# Substitutions in a nanobody against the CTL-F3 T-cell receptor alpha chain

The target is the mouse T-cell receptor alpha chain V region CTL-F3: DSVTQTEGLVTLTEGLPVMLNCTYQSTYSPFLFWYVQHLNEAPKLLFKSFTDNKRPEHQGFHATLHKSSSSFHLQKSSAQLSDSALYYCALSNAGAKLTFGGGTRLTVRP

The starting nanobody, numbered sequentially like the target, is: EVQLVESGGGLVQPGGSLRLSCAASGFTFSEHYLSWVRQAPGKGLEWVAVIYAYGGTTDYVDSVKGRFTISRDNAKKSLYLQMNSLRAEDTAVYYCARALYDYEKGRYEVEVRGQGTLVTVSS

Modelled complex:
């Protein structure tokens, strides 16, 4: 199994749309996750596949699992300054073992 | 409230040993799979090990097999990682995590909590 986040750094202006890329390789139907890690904090679960996009803990983010393109891109319609953080895409198969992507640093500027 | 608190990190020489602990509260500890996840300075997250509910089956990332042992004490609600034959590449912040079974999706998700504990392997 592998998870690819092709962009290590994404910089954008407050209010613009956010799209963080994630593609994966797995021969089984994986469960996909996004983790967020703010500066000097532990990573925490932000979004998981097959979840309602409008929950408050998602902070306006959403992602849709597309098996045809093997993708789970993280999106938000309007970036906020507080969204600046490291974002990790991860997958799990039938076990509780995770495979992490390399991470993407999002920097949102005024 | 669910809490997972790591301890036992420190500075150790290559070839040395260290034992990490994770104290849990706020959930039914024995019914959860538990994991260690680590993050080398300036690097991404890496899953290290898992121990199944009720203390049975374990599994490890290849780079630590034969050197690290994950264990749990359900009476004390504690997770452990015994790390032997430490190498510089094991330098990281170690987080304990619990695996949550999502009955609607029939799959596990891993929830990392706590501040982690820093292990530094250096001469």
């Amino acid at each position: 199994d592998s998870v690819t986040q092709t962009e290590g750094l994404v910089t954008l202006t407050e209010g613009l749309p956010v799209m963080l890329n994630c593609t994966y390789q797995s021969t089984y139907s994986p469960f996909l996750f996004w983790y967020v890690q703010h500066l000097n904090e532990a990573p925490k679960l932000l979004f998981k596949s097959f979840t309602d996009n409008k929950r408050p803990e998602h902070q306006g983010f959403h992602a849709t699992l597309h098996k045809s393109s093997s993708s789970f891109h993280l999106q938000k319609s309007s970036a906020q300054l507080s969204d600046s953080a490291l974002y990790y895409c991860a997958l799990s198969n039938a076990g509780a073992k995770l495979t992490f992507g390399g991470g993407t640093r999002l920097t949102v500027r005024p | 409230e669910v809490q997972l608190v790591e301890s036992g990190g420190g500075l150790v020489q290559p070839g040395g040993s260290l034992r990490l602990s994770c104290a849990a509260s706020g959930f039914t500890f024995s019914e959860h799979y538990l994991s260690w996840v680590r993050q080398a300075p300036g690097k991404g997250l890496e899953w290290v090990a898992v121990i199944y509910a009720y203390g049975g089956t374990t599994d490890y990332v290849d780079s630590v097999k034969g050197r690290f042992t994950i264990s749990r004490d359900n009476a004390k609600k504690s997770l452990y990682l015994q790390m032997n034959s430490l190498r510089a590449e094991d330098t990281a912040v170690y987080y304990c995590a619990r695996a949550l079974y999502d009955y609607e999706k029939g799959r596990y998700e891993v929830e990392v909590r706590g501040q982690g504990t820093l292990v530094t392997v250096s001469s």

All structures and effects on binding described here come from a model's predictions, not from measurements.

## Y33W and D102N

Combining Y33W in the nanobody's CDR1 with D102N in CDR3 is predicted to bind worse than the parent, here the starting design. W33 keeps the contact with target A96 and adds G95, while N102 rests against target F50, where D102 only grazed F31. Binder Y108 loses its packing on target A96, but neither substitution can be blamed alone.

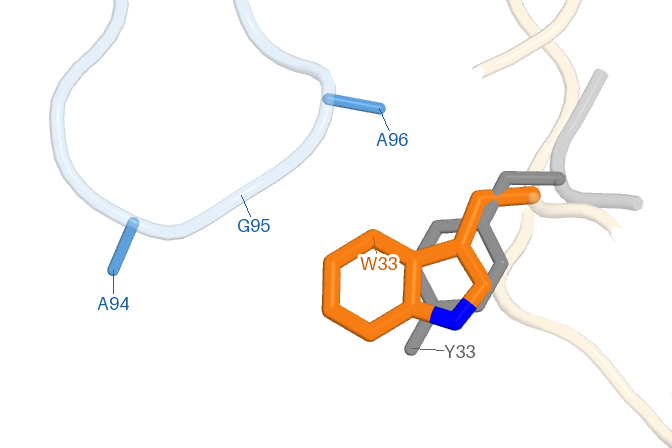
Y33W beside target A94, G95 and A96, with the old side chain gray, the new one orange and target residues blue. Here and below, any dashes link polar atoms that lie close in one sampled model; some don't hold up in repeat predictions, and the text doesn't count them.

## K105F and Y108D

With K105F and Y108D in CDR3, predicted binding is about the same. F105 extends the old contact with target F31 to F50 and T51. D108 still meets target A96 but lacks the tyrosine's backbone hydrogen bond to S92, so a gain and a loss may cancel.

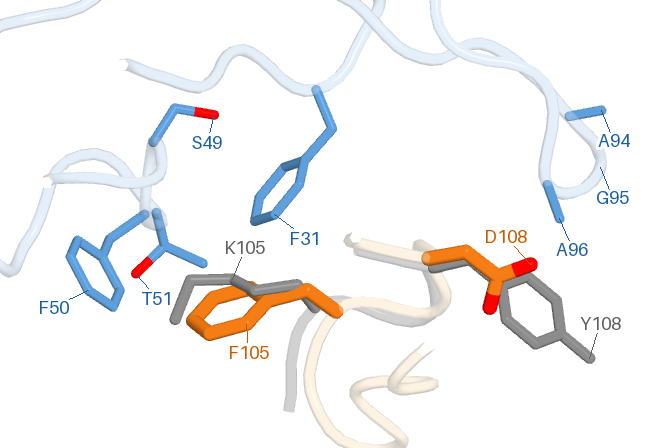
K105F and Y108D near target F31, F50, T51 and A96.

## H32D and T57S

H32D in CDR1 and T57S in CDR2 make no real difference to predicted binding. Neither position touches the target consistently, before or after. Elsewhere, binder A99 takes over from Y108 against target A96.

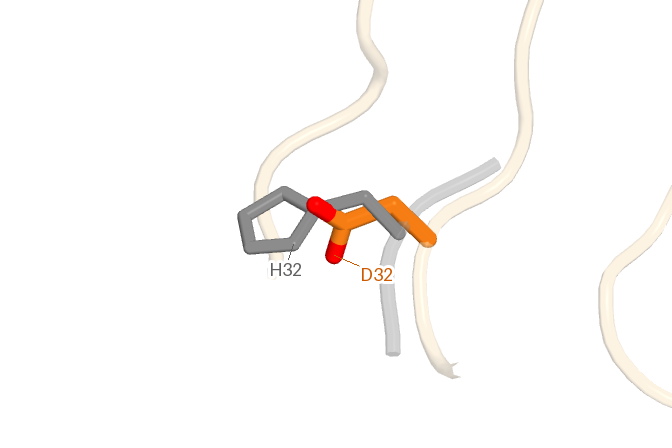
H32D, with no target residue close enough to draw.

## V110L

The CDR3 variant V110L is predicted to bind much like the parent. Leucine preserves valine's backbone hydrogen bond to target Y35 and its packing on L98. Binder R107 gains a hydrogen bond to the backbone of target S29, while framework V37 and W47 lose contact with target F100 and L98, respectively.

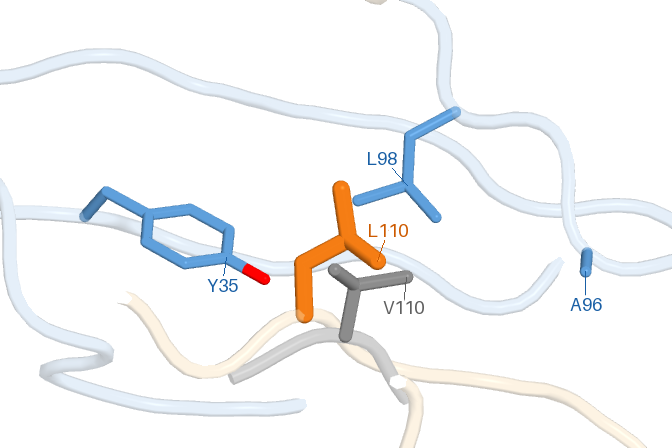
V110L beside target Y35, A96 and L98.

## A99F and K105N

Pairing A99F with K105N in CDR3 leaves predicted binding level. F99 presses on target A96, which alanine hardly reached, and N105 touches target F50 as well as F31. Binder R107 bonds to target S29, but the framework loses its V37 contact with target F100 and its W47 contact with target L98, possibly offsetting the gains.

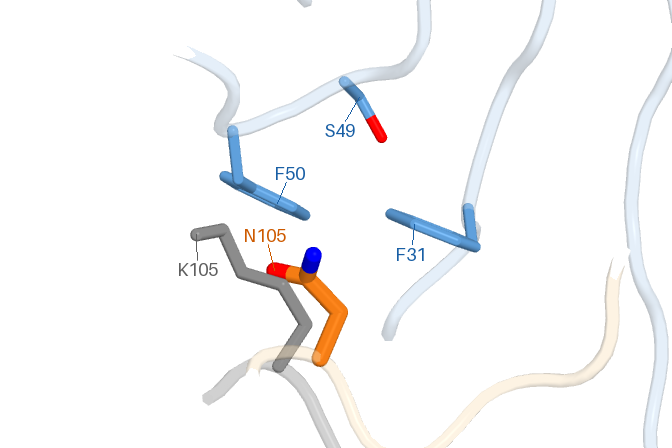
K105N near target F31, S49 and F50.

## V110P

V110P is predicted to bind worse. The backbone hydrogen bond to target Y35 and the packing on L98 both disappear, leaving proline just brushing target L45. Proline has no amide hydrogen and restricts the backbone, either of which could unsettle this stretch of CDR3.

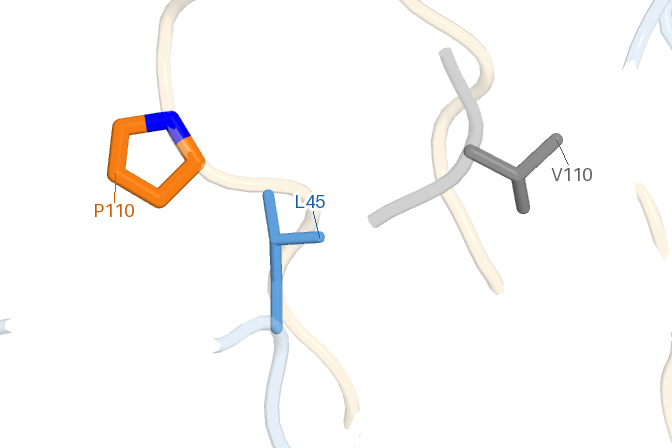
V110P near target L45, with the old binder laid onto the new pose.

## Y33L and V112D

Together, Y33L in CDR1 and V112D in CDR3 are predicted to bind far worse. In the parent, Y33 lies against target A96 and V112 against target Y35, whereas the variant cannot be placed reliably on the target. Burying aspartate's charge beside an aromatic ring is a plausible cause, though Y33L may contribute.

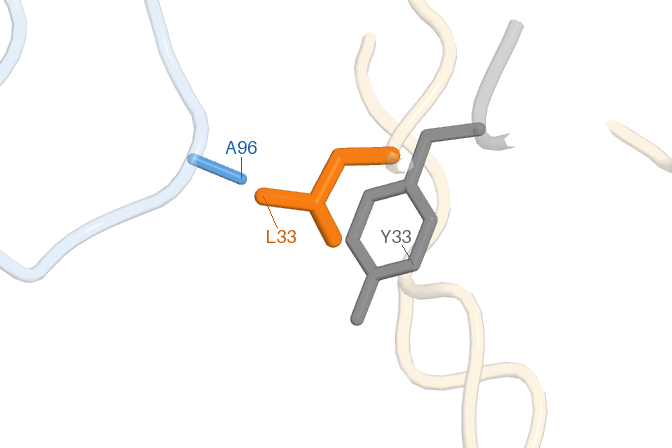
Y33L beside target A96.

## V110I

Predicted binding holds steady with V110I. Isoleucine retains the contacts with target Y35 and L98 and also reaches S92 and A96, while binder R107 bonds to the backbone of target S29. The site seems to accept a slightly larger beta-branched side chain without rewarding it.

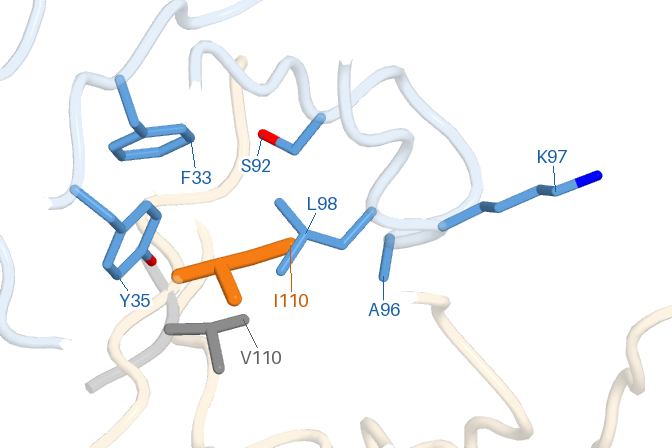
V110I among target Y35, S92, A96 and L98.

## E109L and V110K

The variant carrying E109L and V110K in CDR3 is predicted to bind far worse. The parent uses E109 for a salt bridge to target K48 and V110 to engage target Y35 and L98, but no dependable arrangement emerges for the variant. A charged lysine probably suits the nonpolar site poorly, although its effect is not isolated.

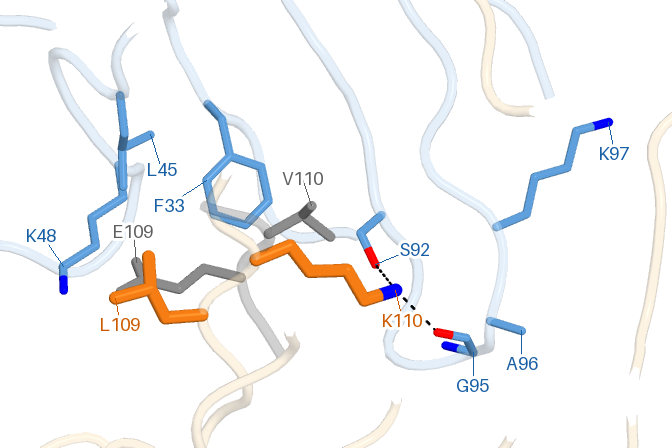
E109L and V110K near target F33, L45, K48 and A96.

## K105V and E109V

With K105V and E109V in CDR3, the nanobody is predicted to bind better, and this variant becomes the parent. V105 keeps target F31 and adds F33. V109 gives up the salt bridge to target K48 and settles against F33 and L45. Compact nonpolar side chains may match this greasy patch better than charged ones, though the credit belongs to the pair.

Elsewhere, binder Y95 and R107 gain hydrogen bonds to target Q37 and the S29 backbone, respectively, while binder W47 parts from target L98.

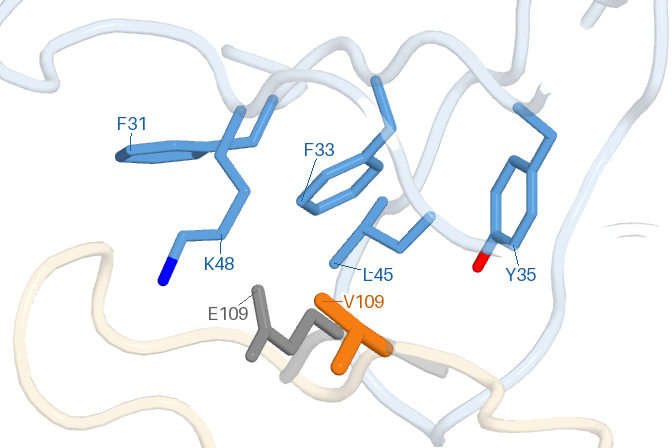
E109V among target F31, F33, L45 and K48.

## Y52S and V110P

Adding Y52S in CDR2 and V110P in CDR3 gives a variant predicted to bind worse than the new parent. S52 drops a faint contact with target G95, and binder Y33 leaves target A96. Proline stays on target L98 this time but again lacks the hydrogen bond to Y35, which suggests that this bond matters.

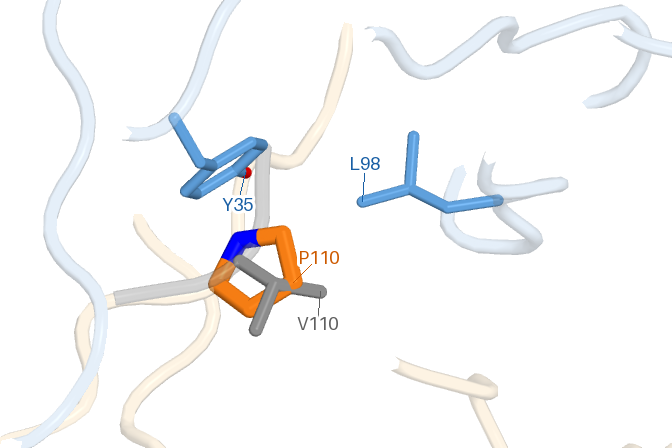
V110P beside target Y35 and L98.

## V112W

V112W, late in CDR3, is predicted to bind about as well as the parent. Valine now sits against target A42 and P43. Tryptophan keeps both, reaches target Y35 and F100, and hydrogen bonds to the P43 backbone. The contacts do not explain why this brings no benefit.

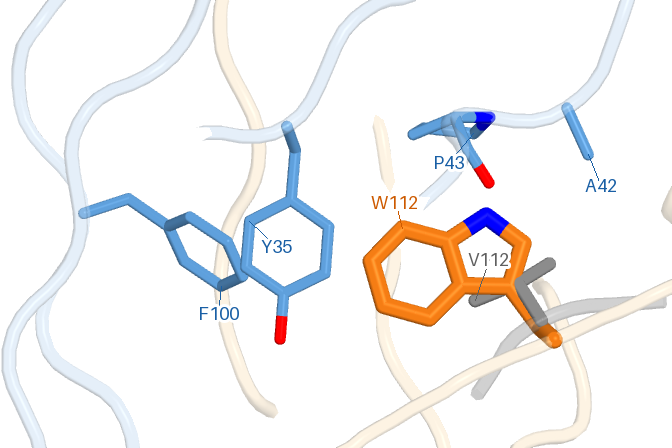
V112W among target Y35, A42, P43 and F100.

## D102S

The CDR3 substitution D102S leaves predicted binding essentially unchanged. In this parent, D102 forms the salt bridge to target K48, whereas serine has no lasting contact. Binder W47 regains target L98, and binder Y95 loses its bond to target Q37. The salt bridge appears dispensable, perhaps because water competes well for both charges.

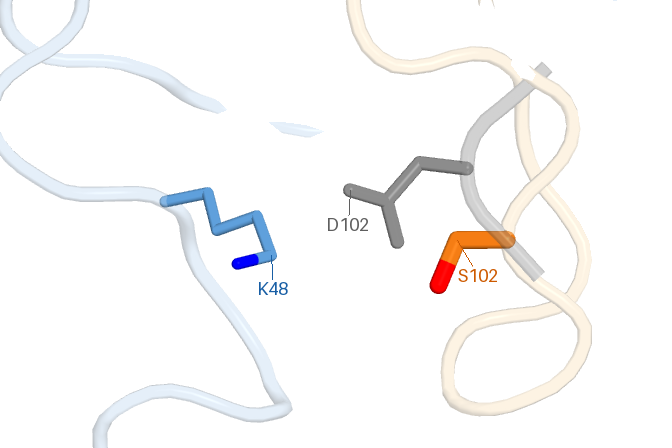
D102S near target K48.

## V50S

Little changes in predicted binding with V50S in CDR2. Valine and serine alike only skim target A96, so polarity here may matter little. Binder W47 recovers its contact with target L98 as binder Y108 loses target A96.

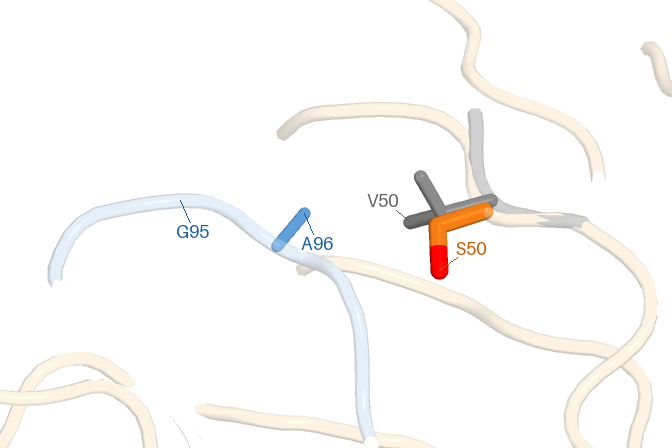
V50S near target G95 and A96.

## V110W and V112L

The CDR3 pair V110W and V112L is predicted to bind worse. W110 keeps target Y35 and L98, and both packs against A96 and hydrogen bonds to its backbone. L112 holds target P43 but loses A42, and binder Y108 comes off target A96. The bulky indole may crowd its own loop, though V112L could also be responsible.

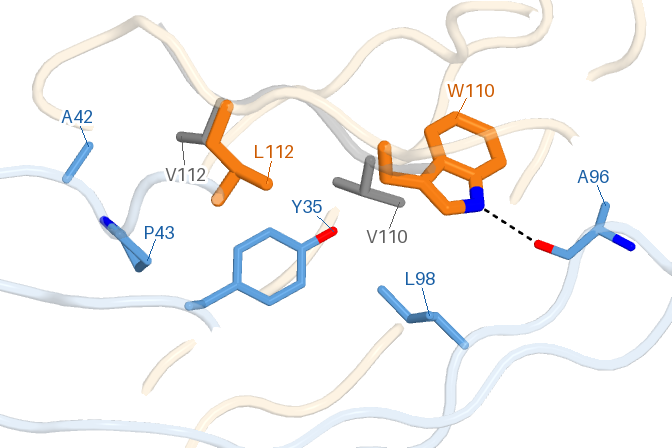
V110W and V112L near target Y35, A42, P43, A96 and L98.

## A99F and V112Y

When CDR3 carries A99F and V112Y, the variant is predicted to bind far worse. F99 firms up a marginal contact with target A96, which binder Y108 loses, and Y112 exchanges target A42 for Y35 while keeping P43. These shifts hardly explain so large a drop. Each position accepted an aromatic residue in another variant, so the combined bulk may be the problem.

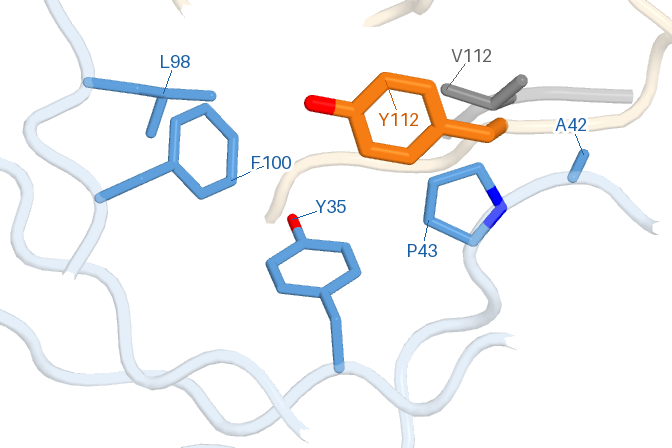
V112Y among target Y35, A42, P43 and F100.

## Y101L

Y101L in CDR3 is predicted to bind better and is carried forward into the parent. Neither tyrosine nor leucine makes a stable target contact, but binder W47 regains target L98 and binder V109 picks up target F31. The effect is presumably indirect, perhaps through the way the loop folds.

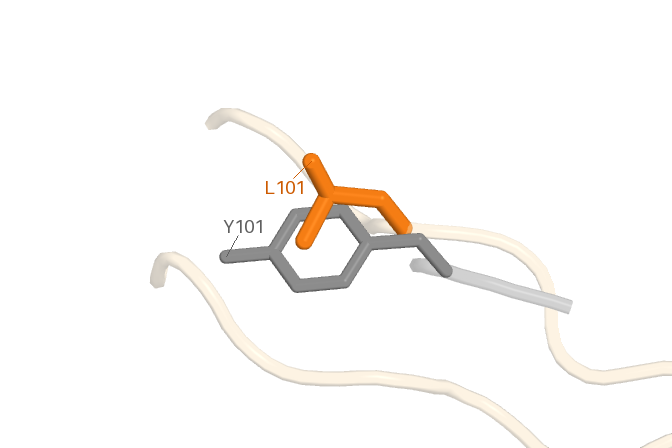
Y101L, with no target residue within drawing distance.

## V110L in the L101 background

On this parent, V110L is predicted to bind worse. Leucine keeps target Y35 and L98 and adds F100, while binder V50 and D102 gain packing on target A96 and K48. However, binder V37, W47 and V109 lose target F100, L98 and K48, respectively. The same framework losses accompanied the earlier, neutral V110L, so the cost seems to depend on the surrounding CDR3 sequence.

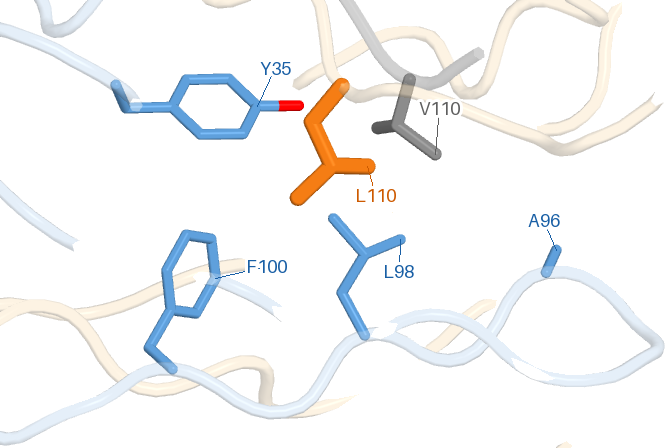
V110L among target Y35, A96, L98 and F100.

## The final design

The best design combines Y101L, K105V and E109V. It is predicted to bind far better than the starting nanobody, with a confidently modelled interface.

Its sequence is: EVQLVESGGGLVQPGGSLRLSCAASGFTFSEHYLSWVRQAPGKGLEWVAVIYAYGGTTDYVDSVKGRFTISRDNAKKSLYLQMNSLRAEDTAVYYCARALLDYEVGRYVVEVRGQGTLVTVSS

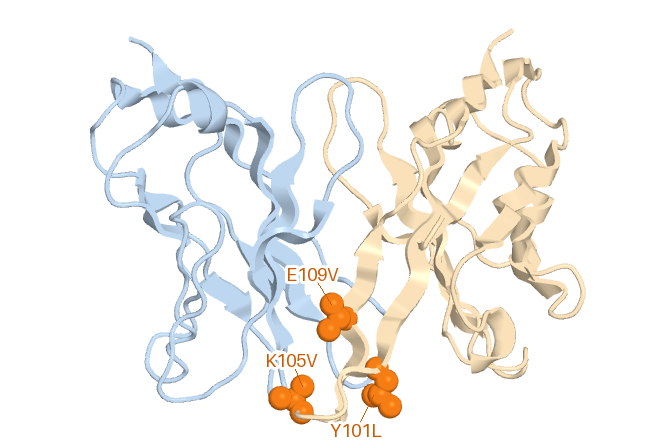
The final complex, with the target pale blue, the binder pale orange and the Y101L, K105V and E109V side chains as orange spheres.

## What this target wants from a binder

The predictions favor a largely nonpolar interface shared between framework and CDR3. Framework V37, L45, W47 and Y95 cover target A42, P43, Y88, K97, L98 and F100, while binder Q39 hydrogen bonds to target Q37 and Y88. None of these framework positions was varied. In CDR1, Y33 rests on target A96.

In CDR3, the predictions favor valines at 105 and 109, introduced together. In the final model, V105 meets target F50 and V109 meets target F31, F33 and K48, with binder R107 nearby on target F31 and S29. Leucine is preferred to tyrosine at 101 despite making no steady contact. Position 110 does best with a modest hydrophobic residue, valine or possibly isoleucine, that touches target L98 and preserves the backbone bond to Y35. Position 112 accepts valine or tryptophan against target P43.

The predictions argue against proline at 110, and against leucine there in the final loop. Lysine or tryptophan at 110, aspartate at 112, replacements for Y33, and F99 alongside Y112 also look risky, though that evidence comes only from paired substitutions. Extra contacts alone are a poor guide to predicted binding.